Researcher: The binder covers a patch of strands on an ImmA/IrrE family metallo-endopeptidase from Lactiplantibacillus, along with neighbouring loops and helices.

The target sequence is: MNDKFEVFMERLLQYAFDSKIGYILTKKLEPYTPSVAVPEDNQIIINMNWHNHDEIPFSLAHEIGHFVNGDTGTLYYTSNTFMQKSEREANLRALELILPIYADINQGMVPNNYQTVMNQLQIPQCLDSDVRVQLFKMDFH

The starting minibinder, 63 residues long, is: MSKEEEKELRKEFDETFKKIDTELVKLARKTKNPAISRAIYEIVIKLFLIFEELFPEVVKALN

Predicted complex (target, then binder):
């Protein structure tokens, strides 16, 4: 991942720019302060000091997913039942953004074992079946 | 205010923010309530944005 990190970030930030989504990349946050989408300010704050550097590209895709899905301030003070759905939808959108980038960077040399892709991108394991479906749609068997 | 005084004040703001961020993140990680954790992280981020408006050094991509 480290040798491709900059390419993932550039492609995802280009997507955000093209989508009229503002963003701030900062190293001033503590290592455990999560990245966040701020819909009221139309911007994403990405913690470039995050304790697991390889997680940053997927976390950026996840926050972009909140904007693409039209999530608003309802995530701030909501009941416990809704958070699981909106977070899952943001994760699914993140997969739609990041997996095509992975394939393009690797010029079709995507490992047959989808777990290799998930480990390189630090995708949460609860999404393993979603990754398989997405890769199959992209003609990765 | 001189350039040296502004630089020192900015450093004090950054150090103060770092302390606040650290302590609030500790609290957010202790709570078992995701809504409370999210509210704490939003406080941290809003404070970060306010401090950056006072001393802008962050590059933004805007349309």

How do they meet?

Modeller: The structures and outcomes here are all predictions, and real binding may differ. Binder helix 1 follows the target loop from K28 to T33. Helix 2 lays I45 and F48 on a largely hydrophobic patch including target L29, V36 and the target's own I45, and also reaches target Y76.

Researcher: Is the Y41W+I45L mutant a stronger or weaker binder than the start?

Modeller: Weaker, by prediction. W41 keeps the tyrosine's contact with target P34 and adds target T33 and Y76. However, L45 loses target L29, and binder V25 leaves target Y32 and T33. The bigger ring or the differently branched leucine may unsettle the fit against the loop.

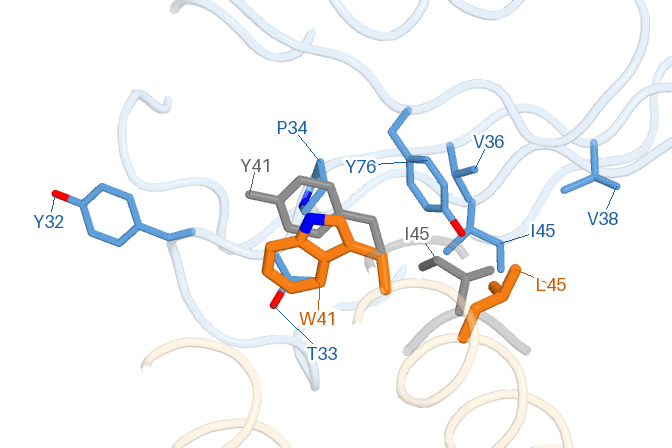
Y41W+I45L near target P34, V36 and Y76, with old side chains gray, new ones orange and target residues blue. Here and below, any dashes link polar atoms that lie close in one sampled model; the discussion ignores those that don't recur across predictions.

Researcher: True or false: with D14S+F48E, the binder no longer binds as well as the start.

Modeller: True, it is predicted to bind far less well, with no reliable placement. Originally, D14 forms a salt bridge with target K28, and F48 covers target I24, L29 and their neighbours. Losing that bridge and putting charge on a greasy surface could both hurt.

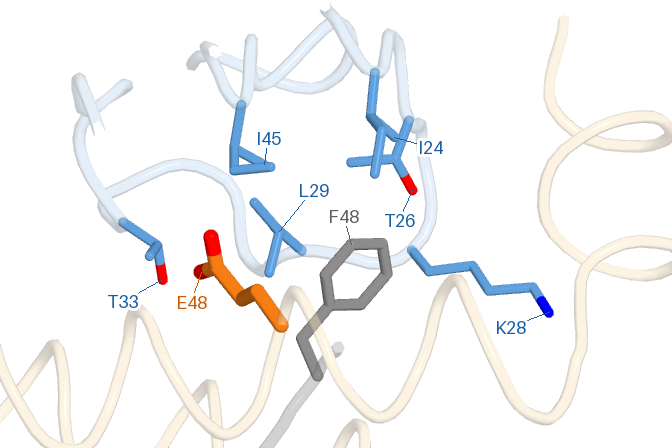
F48E, overlaid on the earlier design's pose, near target I24, K28 and L29.

Researcher: Does D21L+V58F improve binding, or is it a liability?

Modeller: It's a large predicted liability, leaving the binding geometry uncertain. Leucine cannot replace D21's hydrogen bonds to target T33 and the target E30 backbone. That seems the likelier cause, since V58 only grazes target L25.

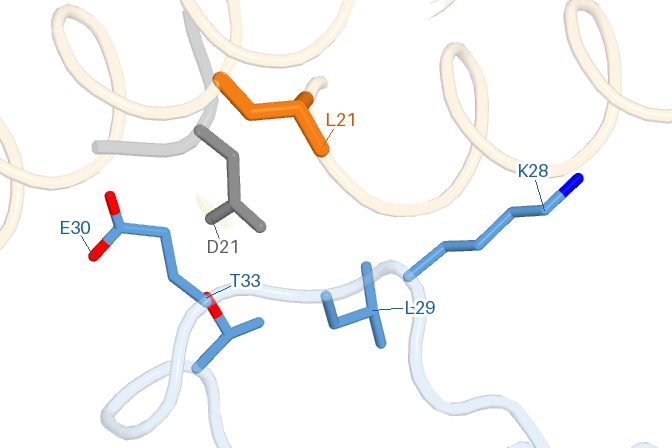
D21L beside target E30 and T33.

Researcher: Rate R38E+E42D+V44F as positive, negative or null for affinity.

Modeller: Strongly negative, the prediction says, and no convincing complex emerges. R38 and E42 originally rest against target Y76, while V44 skims target L29 and T33. Charge reversal, shortening or added bulk could each disturb helix 2's fit.

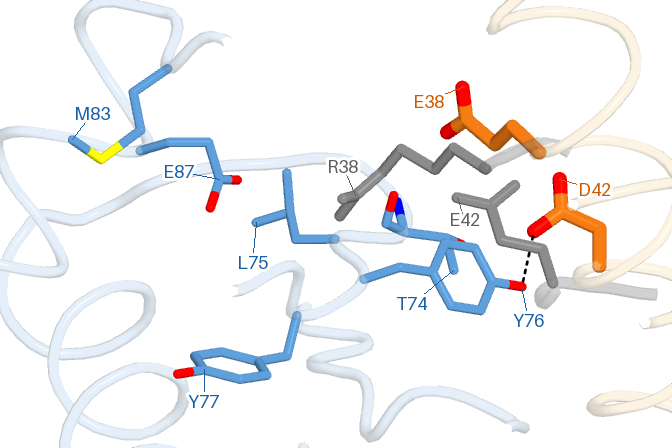
R38E+E42D near target Y76, M83 and E87.

Researcher: Is L49Y+N63R stronger or weaker than the start?

Modeller: Weaker, as modelled. L49 lightly touches target I24, D41, Q43 and I45, whereas tyrosine settles against D41 alone, perhaps suiting the strand surface less well. Binder position 63 makes no lasting contact either way.

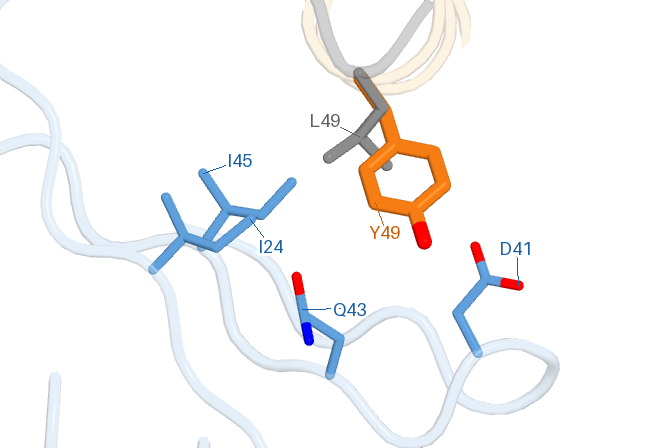
L49Y near target I24, D41 and I45.

Researcher: True or false: E12K+E23V+E42L binds less well than the start.

Modeller: False; it is expected to bind about as well, so the start stays. Binder positions 12 and 23 lie outside the interface. L42 gives up the contact with target Y76, while binder K46 gains a possibly compensating salt bridge to target D41.

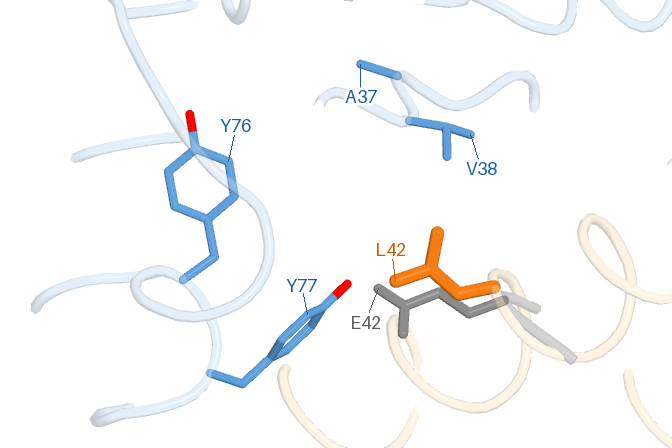
E42L near target Y76 and Y77.

Researcher: Does K18H+D21E+A35F help binding or hinder it?

Modeller: It improves predicted binding and becomes the best design so far. Where A35 hardly reaches the target, F35 lies against target Y77, S79, N80 and M83. E21 keeps the aspartate's hydrogen bonds and adds target L29, despite sitting near the like charge of target E30. H18 has less contact with that glutamate than K18, binder T22 lets go of it, and binder D14 loses its salt bridge. The new aromatic packing plausibly outweighs these losses, though no swap is isolated.

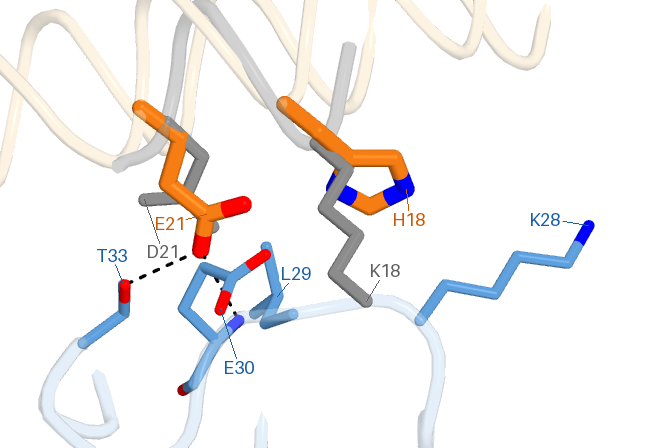
K18H+D21E beside target K28, L29, E30 and T33.

Researcher: On that new background, is V25F+Y41F+L49Q positive, negative or null for affinity?

Modeller: Very negative, by prediction, with no dependable pose. Phenylalanine may crowd V25's place against target Y32 and T33, and glutamine makes L49's contact with target I45 polar. Position 41 also loses its hydroxyl beside target P34.

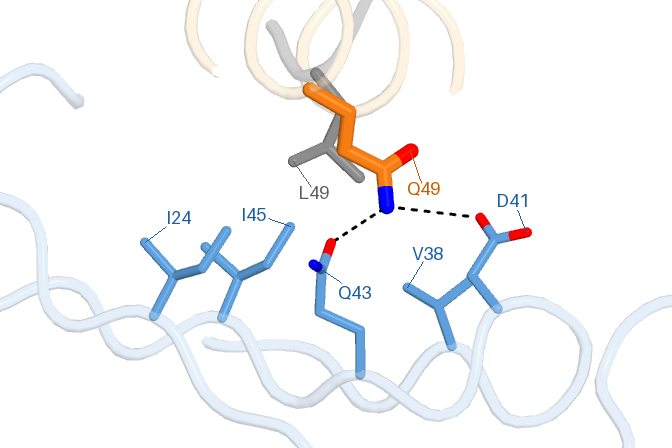
L49Q near target Q43 and I45.

Researcher: Is R29W+I45W stronger or weaker than the best design so far?

Modeller: Far weaker, as computed, and its placement is unresolved. Binder I45 nestles among target L29, V36 and I45, where tryptophan is probably too large. Replacing R29, which leans on target Y32, may contribute.

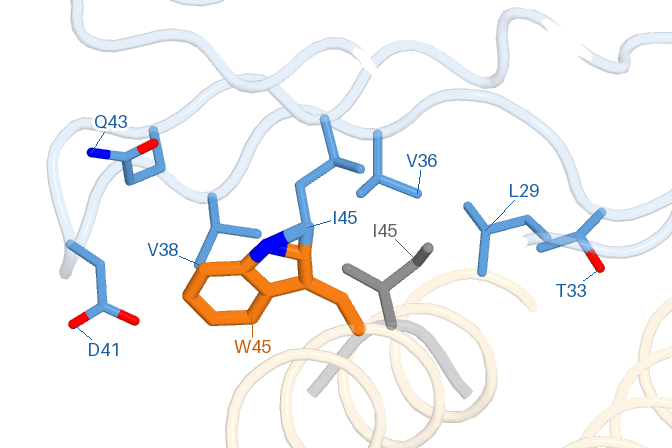
I45W among target L29, V36 and I45.

Researcher: True or false: E21S+V44H+K46A binds less well than the best design so far.

Modeller: True, predicted binding falls sharply, without a settled pose. Serine is probably too short for E21's hydrogen bonds, alanine removes K46's salt bridge to target E40, and histidine adds polar bulk near target T33.

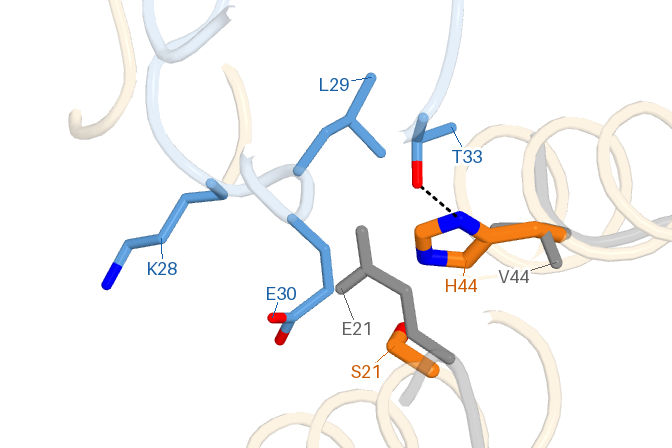
E21S+V44H near target L29, E30 and T33.

Researcher: Is R38S+F48H an improvement or a liability?

Modeller: A severe liability in the prediction, which cannot place the binder reliably. R38 lies against target Y76 and M83 and pairs with target E87, roles serine is unlikely to fill. Histidine offers a smaller, more polar ring than F48 to target T26, K28 and L29.

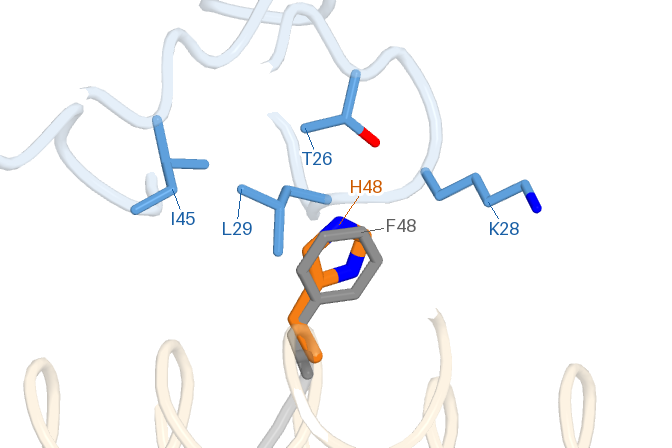
F48H beside target T26, K28 and L29.

Researcher: Rate A39K+E42L as positive, negative or null for affinity.

Modeller: Positive, by prediction, so both swaps carry forward. L42 trades the glutamate's contact with target Y76 for a hydrophobic one with target L75, and binder P34 now meets target M83. K39 has no stable partner. E42L also appears in an earlier neutral mutant, so any benefit may depend on its surroundings.

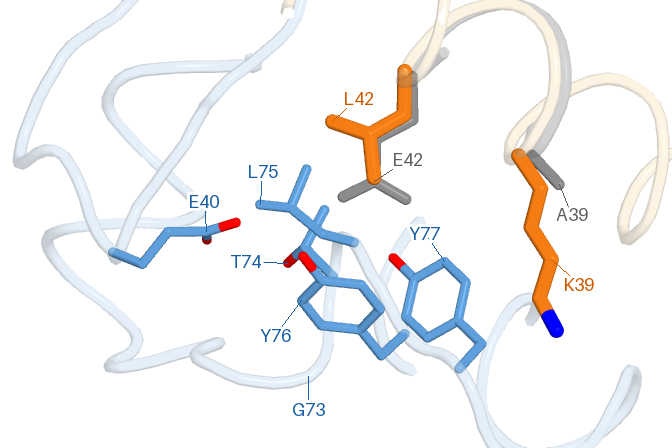
A39K+E42L near target L75, Y76 and Y77.

Researcher: Does V25I+P34N+I45W make a stronger or weaker binder?

Modeller: A much weaker one is expected, with no trustworthy pose. This second mutant containing W45 again suggests crowding, although the other swaps also alter residues touching target Y32 and M83.

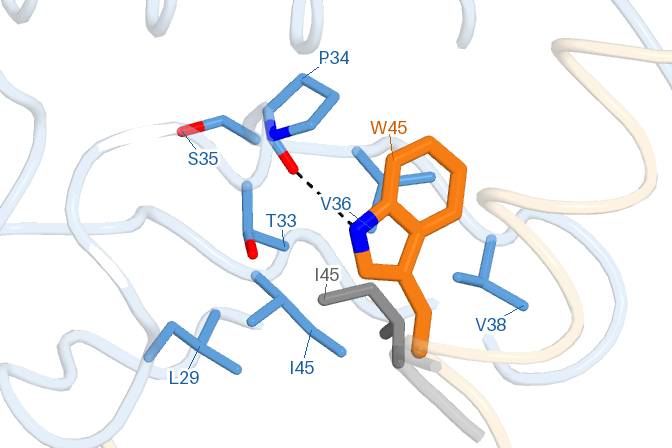
I45W near target L29, T33, V36 and I45.

Researcher: True or false: R10P+F48K weakens binding.

Modeller: True, and greatly, in the prediction; no clear binding arrangement appears. Lysine replaces the F48 ring with a positive charge beside target K28. Removing R10 might ease repulsion from that same target lysine, but proline could distort helix 1.

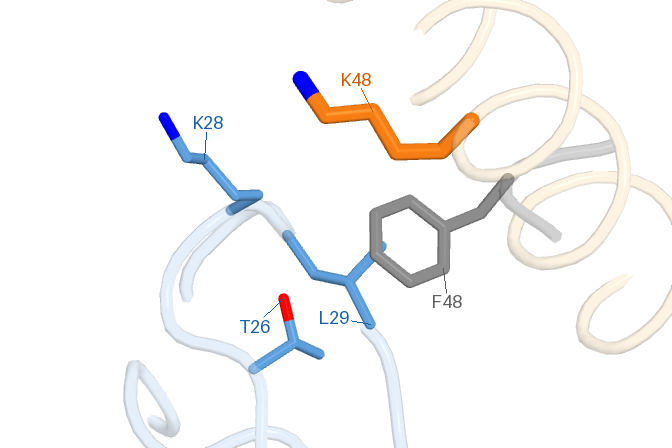
F48K beside target T26, K28 and L29.

Researcher: Does P34K+L42I+E53K improve binding, or is it a liability?

Modeller: Neither; it's modelled as about neutral and isn't kept. K34 loses target M83, I42 shifts from target L75 to Y77, and position 53 stays uninvolved. Binder R38 gains polar contacts with target E63 and Y76, and binder K39 with the target Y77 backbone, without evident net benefit.

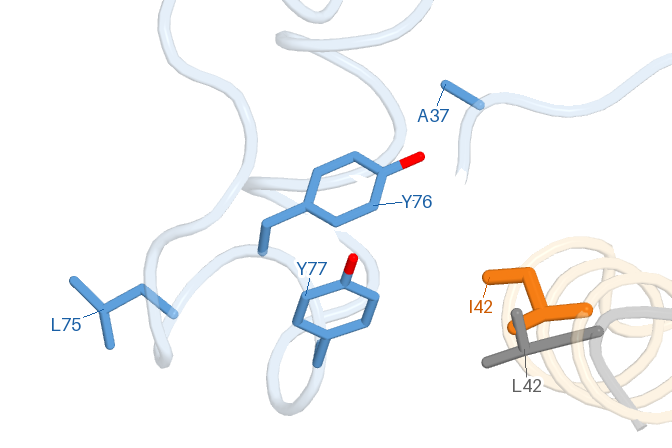
L42I near target L75 and Y77.

Researcher: Rate E23P+I50S as positive, negative or null for affinity.

Modeller: Positive, as computed, and both swaps are kept. Neither position holds a target contact before or after. Binder D14 regains its salt bridge to target K28, but the contacts don't explain how these swaps help, especially as proline usually disrupts helices.

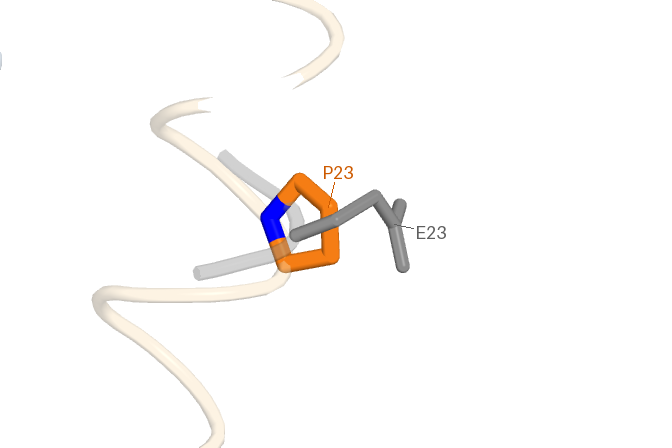
E23P, with no target residue close enough to draw.

Researcher: Is P34K+R38K+Y41N stronger or weaker than that design?

Modeller: Neither; it is predicted to be about on par and isn't adopted. K38 loses target Y76 but keeps target M83 and pairs with target E87. N41 still meets target P34, suggesting a ring is dispensable there. Binder position 34 remains marginal.

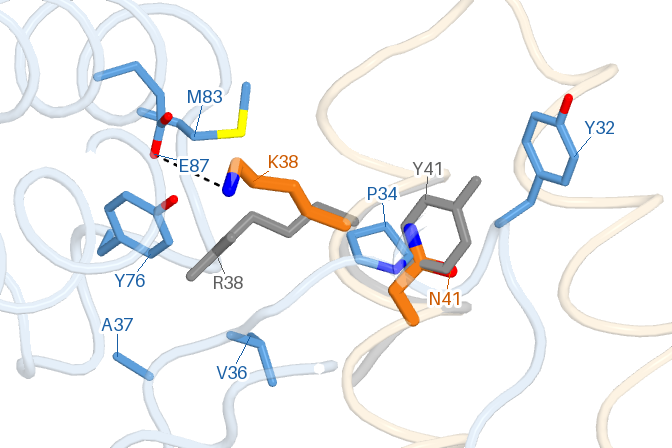
R38K+Y41N near target P34, Y76, M83 and E87.

Researcher: True or false: F35A+R38K+F48Y binds less well than the best design so far.

Modeller: True, by prediction. A35 only brushes target Y77 and M83, whereas F35 covers both, plus target T78 and S79. K38 exchanges arginine's packing for a salt bridge to target E87. Y48 preserves the ring's contacts and hydrogen-bonds to target T26. Losing F35 therefore seems the likeliest cause.

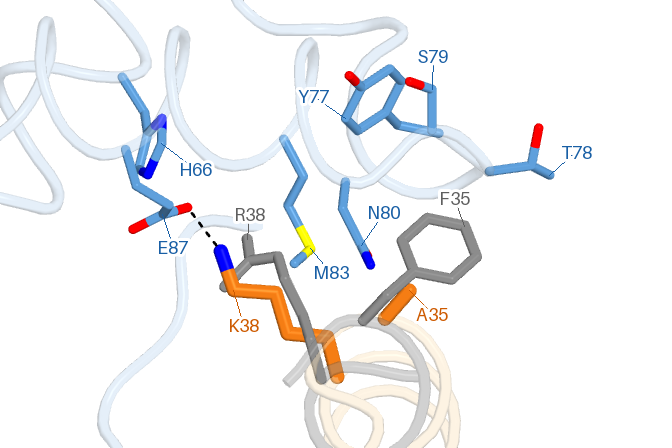
F35A+R38K near target Y77, S79, M83 and E87.

Researcher: Which design is best overall?

Modeller: The one carrying K18H+D21E+E23P+A35F+A39K+E42L+I50S. It is predicted to bind far better than the start, with a confidently modelled interface.

Its sequence is: MSKEEEKELRKEFDETFHKIETPLVKLARKTKNPFISRKIYLIVIKLFLSFEELFPEVVKALN

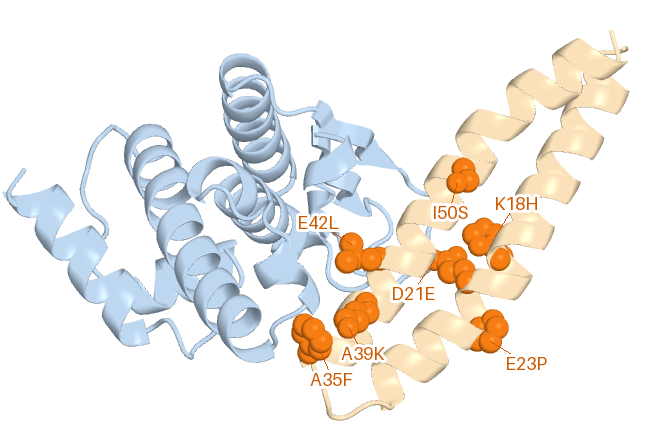
The final complex, with the target pale blue, the binder pale orange and side chains that differ from the start as orange spheres.

Researcher: What does this target want from a binder?

Modeller: The predictions favor a compact hydrophobic side chain at binder position 45, preferably isoleucine, flanked by aromatic F48 and aliphatic L49, together covering target L29 and the strands. They also favor a ring at binder position 35 against target Y77 and M83, and aspartate or glutamate at 21 to hydrogen-bond with the target loop. Around these, binder V25 and R29 rest on target Y32, a long basic residue at 38 lies by target M83, binder D14 and E52 pair with target K28, and binder K46 pairs with target E40.

They disfavor tryptophan at binder position 45, charge or histidine at 48, leucine or serine at 21, and alanine at 35. Because every mutant combines swaps, each of these preferences remains an inference.